Scientist: The target is the UPF0102 protein DCC54_13245 from Chloroflexota. Its site is mostly helical, with neighbouring loops and a little strand.

The target sequence is: MRTQQRVGRWGEQAAAEYLEKKGCQILERNFRAERGEVDIIARQDNVLIFVEVKARSSNRYGYPEYSVSPQKRRRLLSAAEKYVLAHPEFSAWRVDVIAVEGETGEAKIVHFENTVEEGSGE

The starting binder, a nanobody numbered sequentially along its chain, is: EVKLVESGGGLVQPGGSLRLSCAASGFTFSKYLMGWYRQTPGKQRDLVADIFLFGSKAYGDSVKGRFTISRDNTKNTVYLQMNSLKPEDTAVYYCAAATLDDPDPKYWGQGTQVTVSS

Computed backbone of the complex, before any changes:
Amino acid sequence: MRTQQRVGRWGEQAAAEYLEKKGCQILERNFRAERGEVDIIARQDNVLIFVEVKARSSNRYGYPEYSVSPQKRRRLLSAAEKYVLAHPEFSAWRVDVIAVEGETGEAKIVHFENTVEEGSGE
Amino acid sequence: EVKLVESGGGLVQPGGSLRLSCAASGFTFSKYLMGWYRQTPGKQRDLVADIFLFGSKAYGDSVKGRFTISRDNTKNTVYLQMNSLKPEDTAVYYCAAATLDDPDPKYWGQGTQVTVSS
């Protein structure tokens, strides 16, 4: 397994554990629509939370490292709305970014709630 | 036959406002992601704003806080309210339509010119 792939899977697992500790239920991981994907789909009560996970091995801080490109935003929102169409039982939804910093076993989590939907980093 | 027809462009002074409209026909409007793009000569088209089926919106960084996209599914129309206009907003503005399956635009309008100059 390549180091790059281990960091990606490690970051997603760290984000999932963080969400569970916050009281969210993980519904799906790596959900794929035809031209878009969502790293983690979770729920808290009747609210769906679509999560983009950003993992890196440095501790540099800056909004560009935690932002989602306009094209990625569009693809993420498309996948999220397809999921919402198929699951009318949920009353609300949002899109979050979780940044995972550090190496395997020493993750630092930065959680940006509702940061993708309106074209804003925050 | 799919048609997207933009209107509302024109000449305006810096700090002014314009409202663009895009009338759509030839497809089920409520099932499409709609967007506004803009292009200056010699450059590629840049995303200005998207509006999704359930009303989710996304904006380009340079227009966030100044522009508002909206849609009216009963009129098959998407709007772009442009406030606090700057000379760098001068461009041809294009309406675009895409599906959720492929959010890259499938259909384009002919464009409407917006010029911001004193």
């Amino acid at each position: 397994m390549r180091t790059q792939q281990r960091v990606g899977r490690w970051g997603e697992q760290a984000a999932a554990e963080y969400l569970e500790k916050k009281g969210c239920q993980i519904l799906e991981r790596n959900f794929r629509a035809e031209r878009g994907e969502v790293d983690i789909i979770a729920r808290q009560d009747n609210v769906l939370i679509f999560v983009e996970v950003k993992a890196r091995s440095s501790n540099r801080y800056g909004y560009p490292e935690y932002s989602v490109s306009p094209q990625k935003r569009r693809r993420l929102l498309s996948a999220a709305e397809k999921y919402v169409l198929a699951h009318p039982e949920f009353s609300a939804w949002r899109v979050d970014v979780i940044a995972v910093e550090g190496e395997t076993g020493e993750a630092k989590i930065v959680h940006f709630e509702n940061t993708v939907e309106e074209g804003s980093g925050e | 036959e799919v048609k997207l027809v933009e209107s509302g462009g024109g000449l305006v002074q810096p700090g002014g406002s314009l409202r663009l409209s895009c009338a759509a026909s030839g497809f089920t409007f409520s099932k499409y992601l709609m967007g506004w793009y803009r292009q200056t000569p010699g450059k590629q088209r840049d995303l200005v704003a998207d509006i999704f089926l359930f009303g989710s919106k996304a904006y380009g960084d340079s227009v966030k806080g100044r522009f508002t996209i909206s849609r009216d599914n009963t009129k098959n129309t998407v709007y772009l309210q442009m406030n606090s206009l700057k000379p760098e907003d001068t461009a041809v503005y294009y309406c675009a339509a895409a599906t959720l399956d492929d959010p890259d635009p499938k259909y384009w309008g002919q464009g409407t010119q917006v010029t911001v100059s004193s």

Colleague: All the structures and binding effects here are computed predictions, so experiments might show something different.

Scientist: What is your verdict on P103W, in the binder's CDR3?

Colleague: Neutral; predicted binding is flat. Like proline, tryptophan lies against the target's Arg35, Arg74, Arg75 and Ser78, but the backbone hydrogen bond to Arg74 goes, along with other binder contacts to that arginine. Pro103 stays.

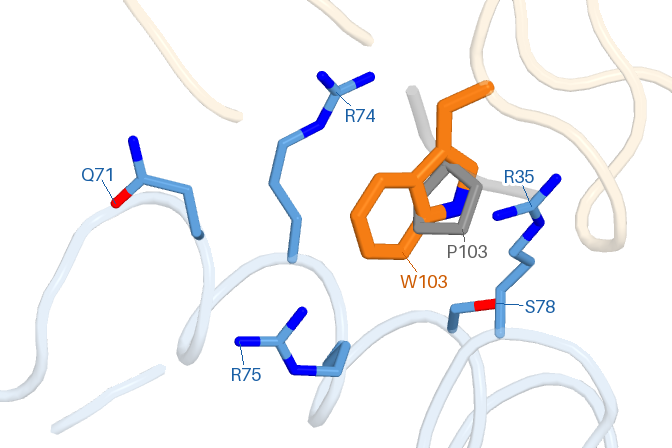
P103W, with the old side chain gray, the new one orange, and target residues including Arg74 and Ser78 blue. Only one of the repeated predictions is pictured each time, with dashes for its possible hydrogen bonds; a bond that most other predictions lack is treated as absent in the text.

Scientist: How does D104E, next door, affect recognition?

Colleague: Predicted recognition is essentially the same. The longer glutamate loses the salt bridge to the target's Arg75, suggesting that this pairing contributes little. Asp104 stays.

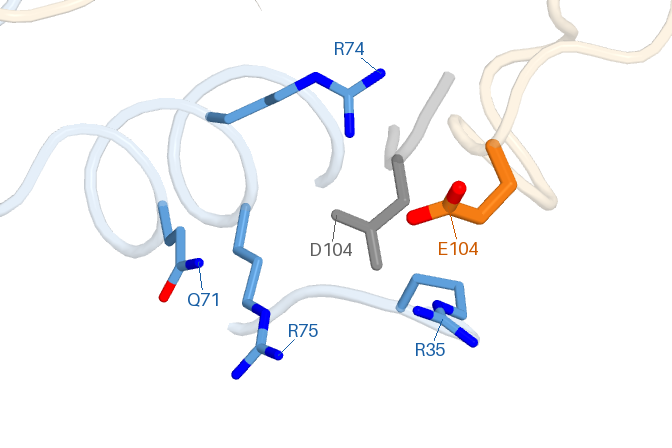
D104E beside target Arg35, Arg74 and Arg75.

Scientist: What do you expect from F52E, in CDR2?

Colleague: Binding is likely impaired relative to the start. Phe52 rests on the target's Arg74, Leu77, Ser78 and Glu81. The glutamate design has no reliable pose, so I can only infer that losing the ring and putting a negative charge near Glu81 is costly.

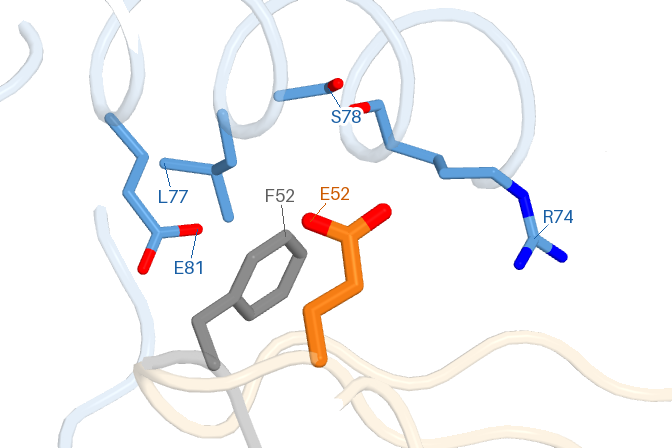
F52E with target Arg74, Leu77, Ser78 and Glu81.

Scientist: Up, down or flat for D101H, in CDR3?

Colleague: Down, in the prediction. Asp101 forms a salt bridge with the target's Lys82, though it sits near the like-charged Glu34. Histidine may fit poorly there, but this design cannot be placed confidently enough to tell.

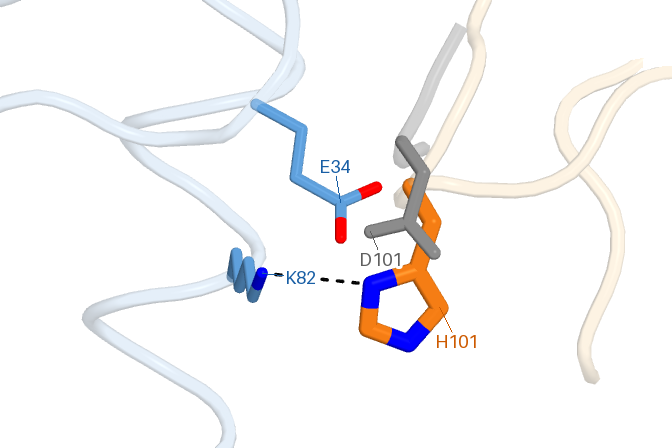
D101H with target Glu34 and Lys82.

Scientist: How would you judge Y59H, in CDR2?

Colleague: Neutral for predicted binding. Tyr59 touches the target's Glu118 and has a backbone hydrogen bond with Arg73, whereas histidine only grazes Arg73. Those contacts seem dispensable, and the start remains the best design so far.

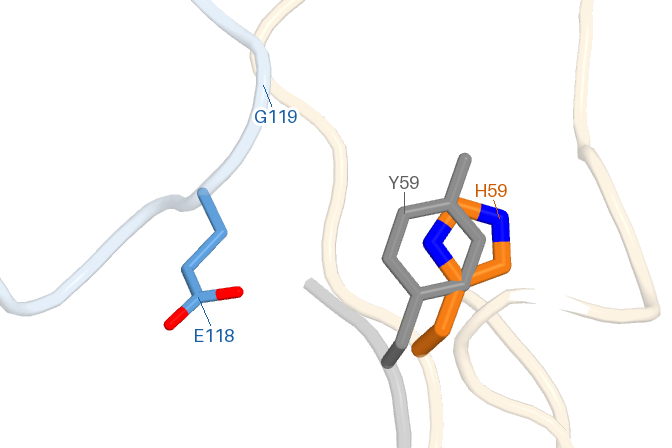
Y59H near target Glu118 and Gly119.

Scientist: What does A58V, also in CDR2, do to recognition?

Colleague: Predicted recognition improves. Alanine hardly reaches the target, while valine nestles against its Pro70, Arg73 and Arg74. The added methyl groups probably fill space beside the proline ring and the arginines' hydrocarbon stems. Binder Leu47 also gains contact with Arg74, as Leu33 loses it. Val58 is carried forward.

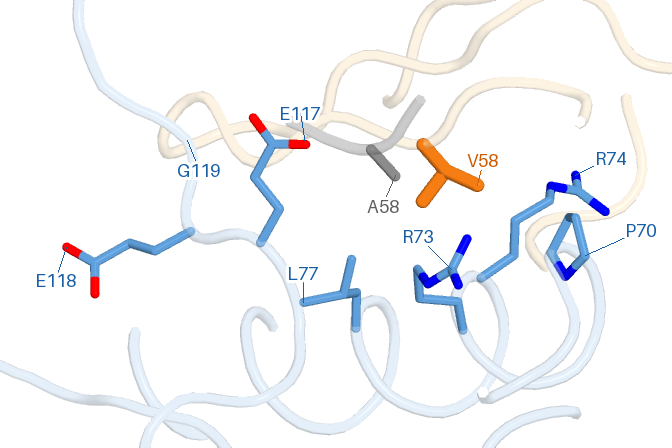
A58V with target Pro70, Arg73 and Arg74.

Scientist: How should F52I compare with that design?

Colleague: Binding is likely impaired. Isoleucine keeps contact with the target's Leu77 and Glu81 but loses Arg74 and Ser78. It apparently cannot span the helix surface as the ring does, and new polar contacts elsewhere do not compensate.

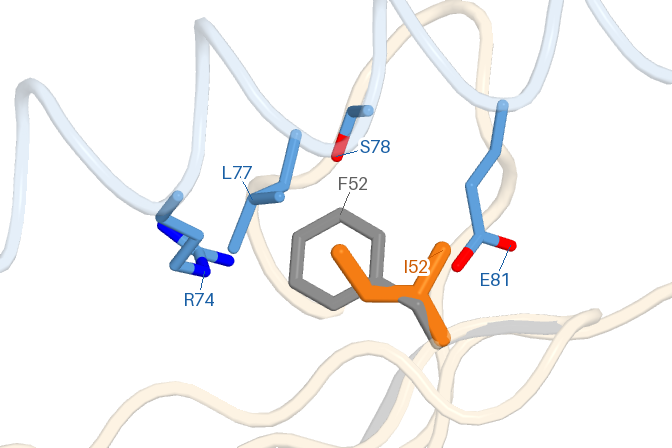
F52I with target Arg74, Leu77, Ser78 and Glu81.

Scientist: Which way does binding go with F54Y, in CDR2?

Colleague: Down, as modelled. Phe54 lies against the target's Glu81, Val84 and Leu85; tyrosine trades Leu85 for Trp93. Its hydroxyl may be unwelcome in this largely nonpolar patch.

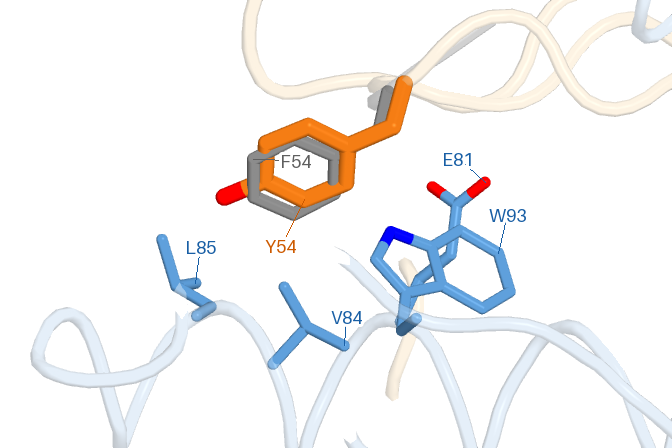
F54Y with target Glu81, Val84, Leu85 and Trp93.

Scientist: Your verdict on F52N?

Colleague: Strongly unfavourable; predicted binding falls a long way. No dependable pose emerges, but a small polar amide presumably cannot replace the ring's broad contact with the target helix.

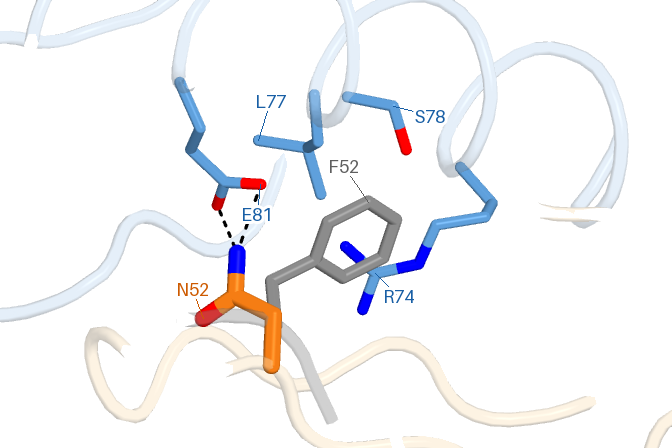
F52N with target Arg74, Leu77, Ser78 and Glu81.

Scientist: Can you help me understand how V58D affects recognition?

Colleague: Recognition is predicted to suffer. Aspartate gains a salt bridge with the target's Arg73 but gives up valine's contacts with Pro70 and Arg74. Nonpolar fit seems to matter more here than charge pairing.

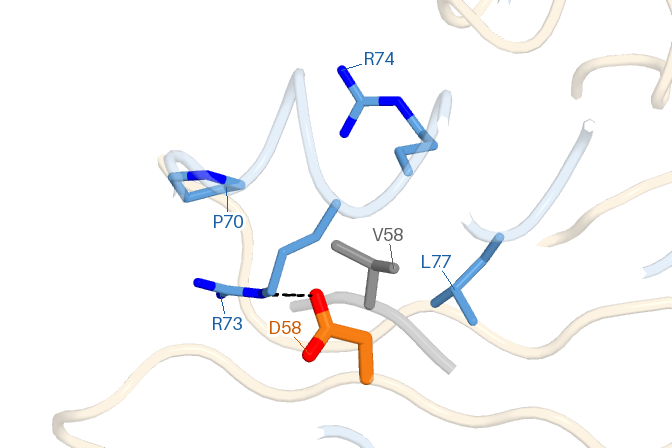
V58D with target Pro70, Arg73 and Arg74.

Scientist: What is expected of F54L against the best design so far?

Colleague: Binding is likely improved. Leucine keeps the backbone hydrogen bond to the target's Glu81 and touches Val84, Leu85 and Trp93 together, perhaps fitting the patch better than a flat ring. Binder Ser56 and Lys57 also gain backbone hydrogen bonds, to target Glu81 and Glu118 respectively. Leu54 is kept alongside Val58.

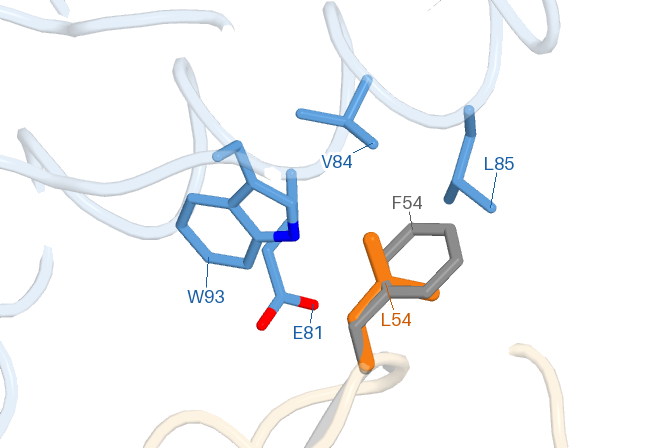
F54L with target Glu81, Val84, Leu85 and Trp93.

Scientist: Up, down or flat for P103L?

Colleague: Up, by prediction. In the best design so far, Pro103 touches the target's Ser78 and has a backbone hydrogen bond with Arg74. Leucine keeps both and settles against Arg35, Arg74 and Arg75. That packing probably outweighs contacts lost elsewhere; the bulkier tryptophan reaches the same residues but without the bond. Leu103 is carried forward too.

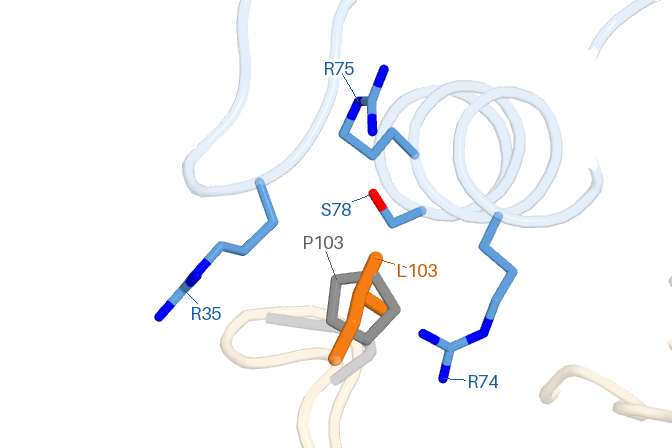
P103L with target Arg35, Arg74, Arg75 and Ser78.

Scientist: How do you rate K57T, in CDR2?

Colleague: Neutral; modelled binding is flat. Lysine's backbone pairing with the target's Glu117 disappears, and threonine only brushes Leu77. A hydrogen bond from binder Tyr37 to target Arg74 may offset the loss. Lys57 stays.

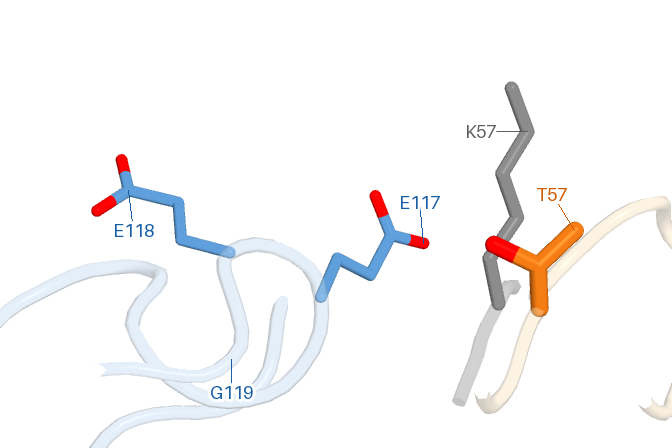
K57T near target Glu117, Glu118 and Gly119.

Scientist: And recognition with S56G, beside it?

Colleague: Essentially the same in the prediction. Glycine keeps the backbone hydrogen bond to the target's Glu81, losing serine's side-chain bond to it and the contact with Leu77. The side chain seems optional, though Ser56 is retained.

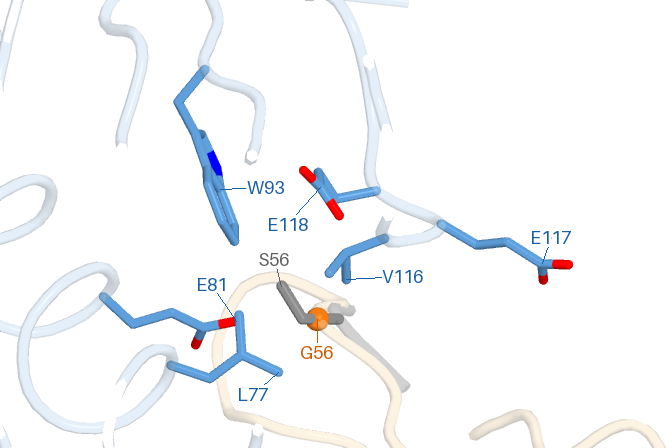
S56G with target Leu77, Glu81 and Trp93.

Scientist: What outcome do you expect for L103I?

Colleague: Likely comparable binding. Isoleucine loses the target's Arg35 and Ser78, but still lies against Arg74 and Arg75 and keeps the backbone hydrogen bond, which may be enough. Leu103 stays.

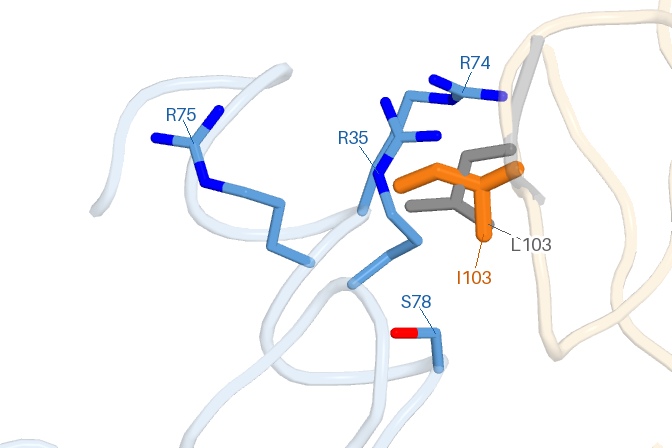
L103I with target Arg35, Arg74, Arg75 and Ser78.

Scientist: Which direction for L54P?

Colleague: Sharply down, as computed. Proline loses the target's Val84, Leu85 and Trp93, and lacks the amide hydrogen to donate to Glu81. Binder Ser56 loses its backbone bond to Glu81 too, so both packing and hydrogen bonding probably contribute to the drop.

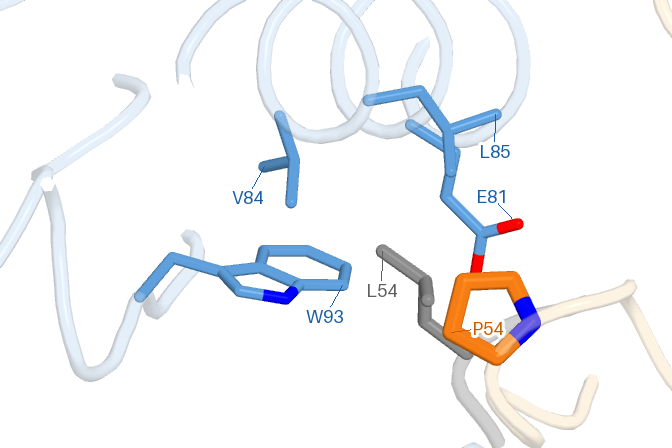
L54P with target Glu81, Val84, Leu85 and Trp93.

Scientist: What is the verdict on L53Y, in CDR2?

Colleague: Unfavourable; predicted binding goes down. Both residues make the same backbone hydrogen bond to the target's Glu81, so the contacts do not explain it.

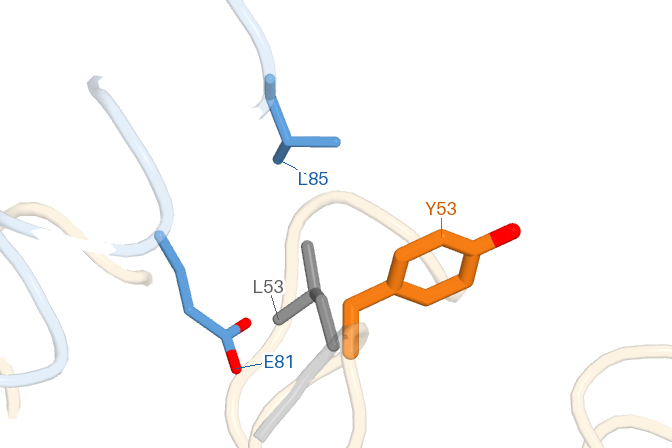
L53Y near target Glu81 and Leu85.

Scientist: How does D101N affect recognition?

Colleague: Predicted recognition is about the same. Asparagine still touches the target's Glu34 and replaces the salt bridge to Lys82 with a hydrogen bond. Given the histidine result, a compact polar group may matter more than charge. Asp101 stays.

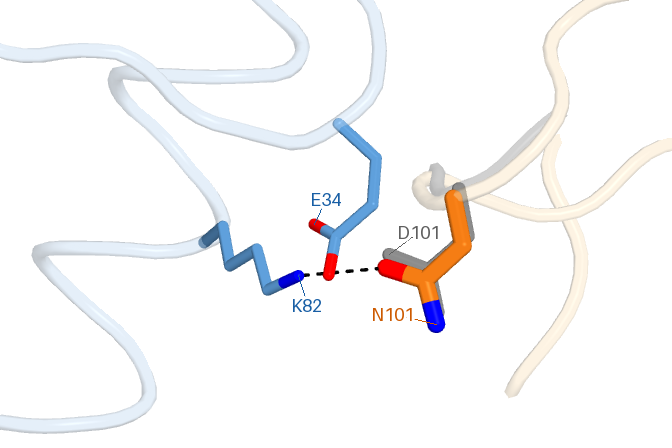
D101N with target Glu34 and Lys82.

Scientist: Which design is best overall?

Colleague: The one combining F54L, A58V and P103L. Its predicted binding is far better than the start's, with moderate confidence in the modelled interface.

Its sequence is: EVKLVESGGGLVQPGGSLRLSCAASGFTFSKYLMGWYRQTPGKQRDLVADIFLLGSKVYGDSVKGRFTISRDNTKNTVYLQMNSLKPEDTAVYYCAAATLDDLDPKYWGQGTQVTVSS

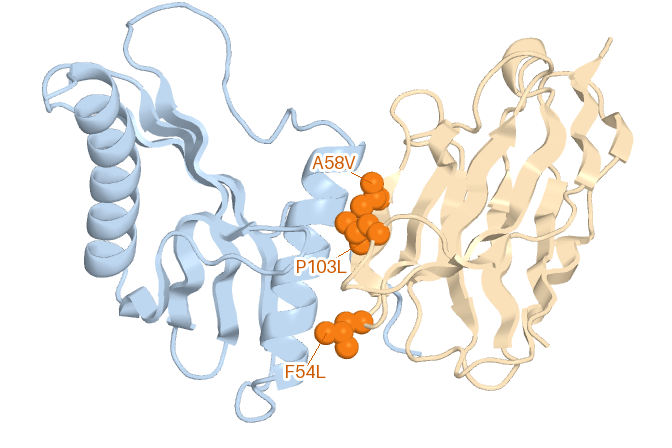
The final complex, with the target pale blue, the binder pale orange, and side chains that differ from the start as orange spheres.

Scientist: So what does this target want from a binder?

Colleague: The predictions favour well-fitted nonpolar side chains, even though the site is rich in charges. In CDR2, that means Phe52 across the target's Arg74, Leu77, Ser78 and Glu81; Leu54 against its Val84, Leu85 and Trp93; and Val58 beside its Pro70. In CDR3, they favour leucine or isoleucine at 103 against the target's arginines, and aspartate or asparagine at 101 facing its Lys82.

They also favour keeping the CDR2 backbone hydrogen-bonded to the target's Glu81. Binder positions 56, 57, 59 and 104 each tolerate the one substitution tried. The changes predicted to hurt are smaller or polar replacements for Phe52, tyrosine at 53 or 54, proline at 54, aspartate at 58 and histidine at 101.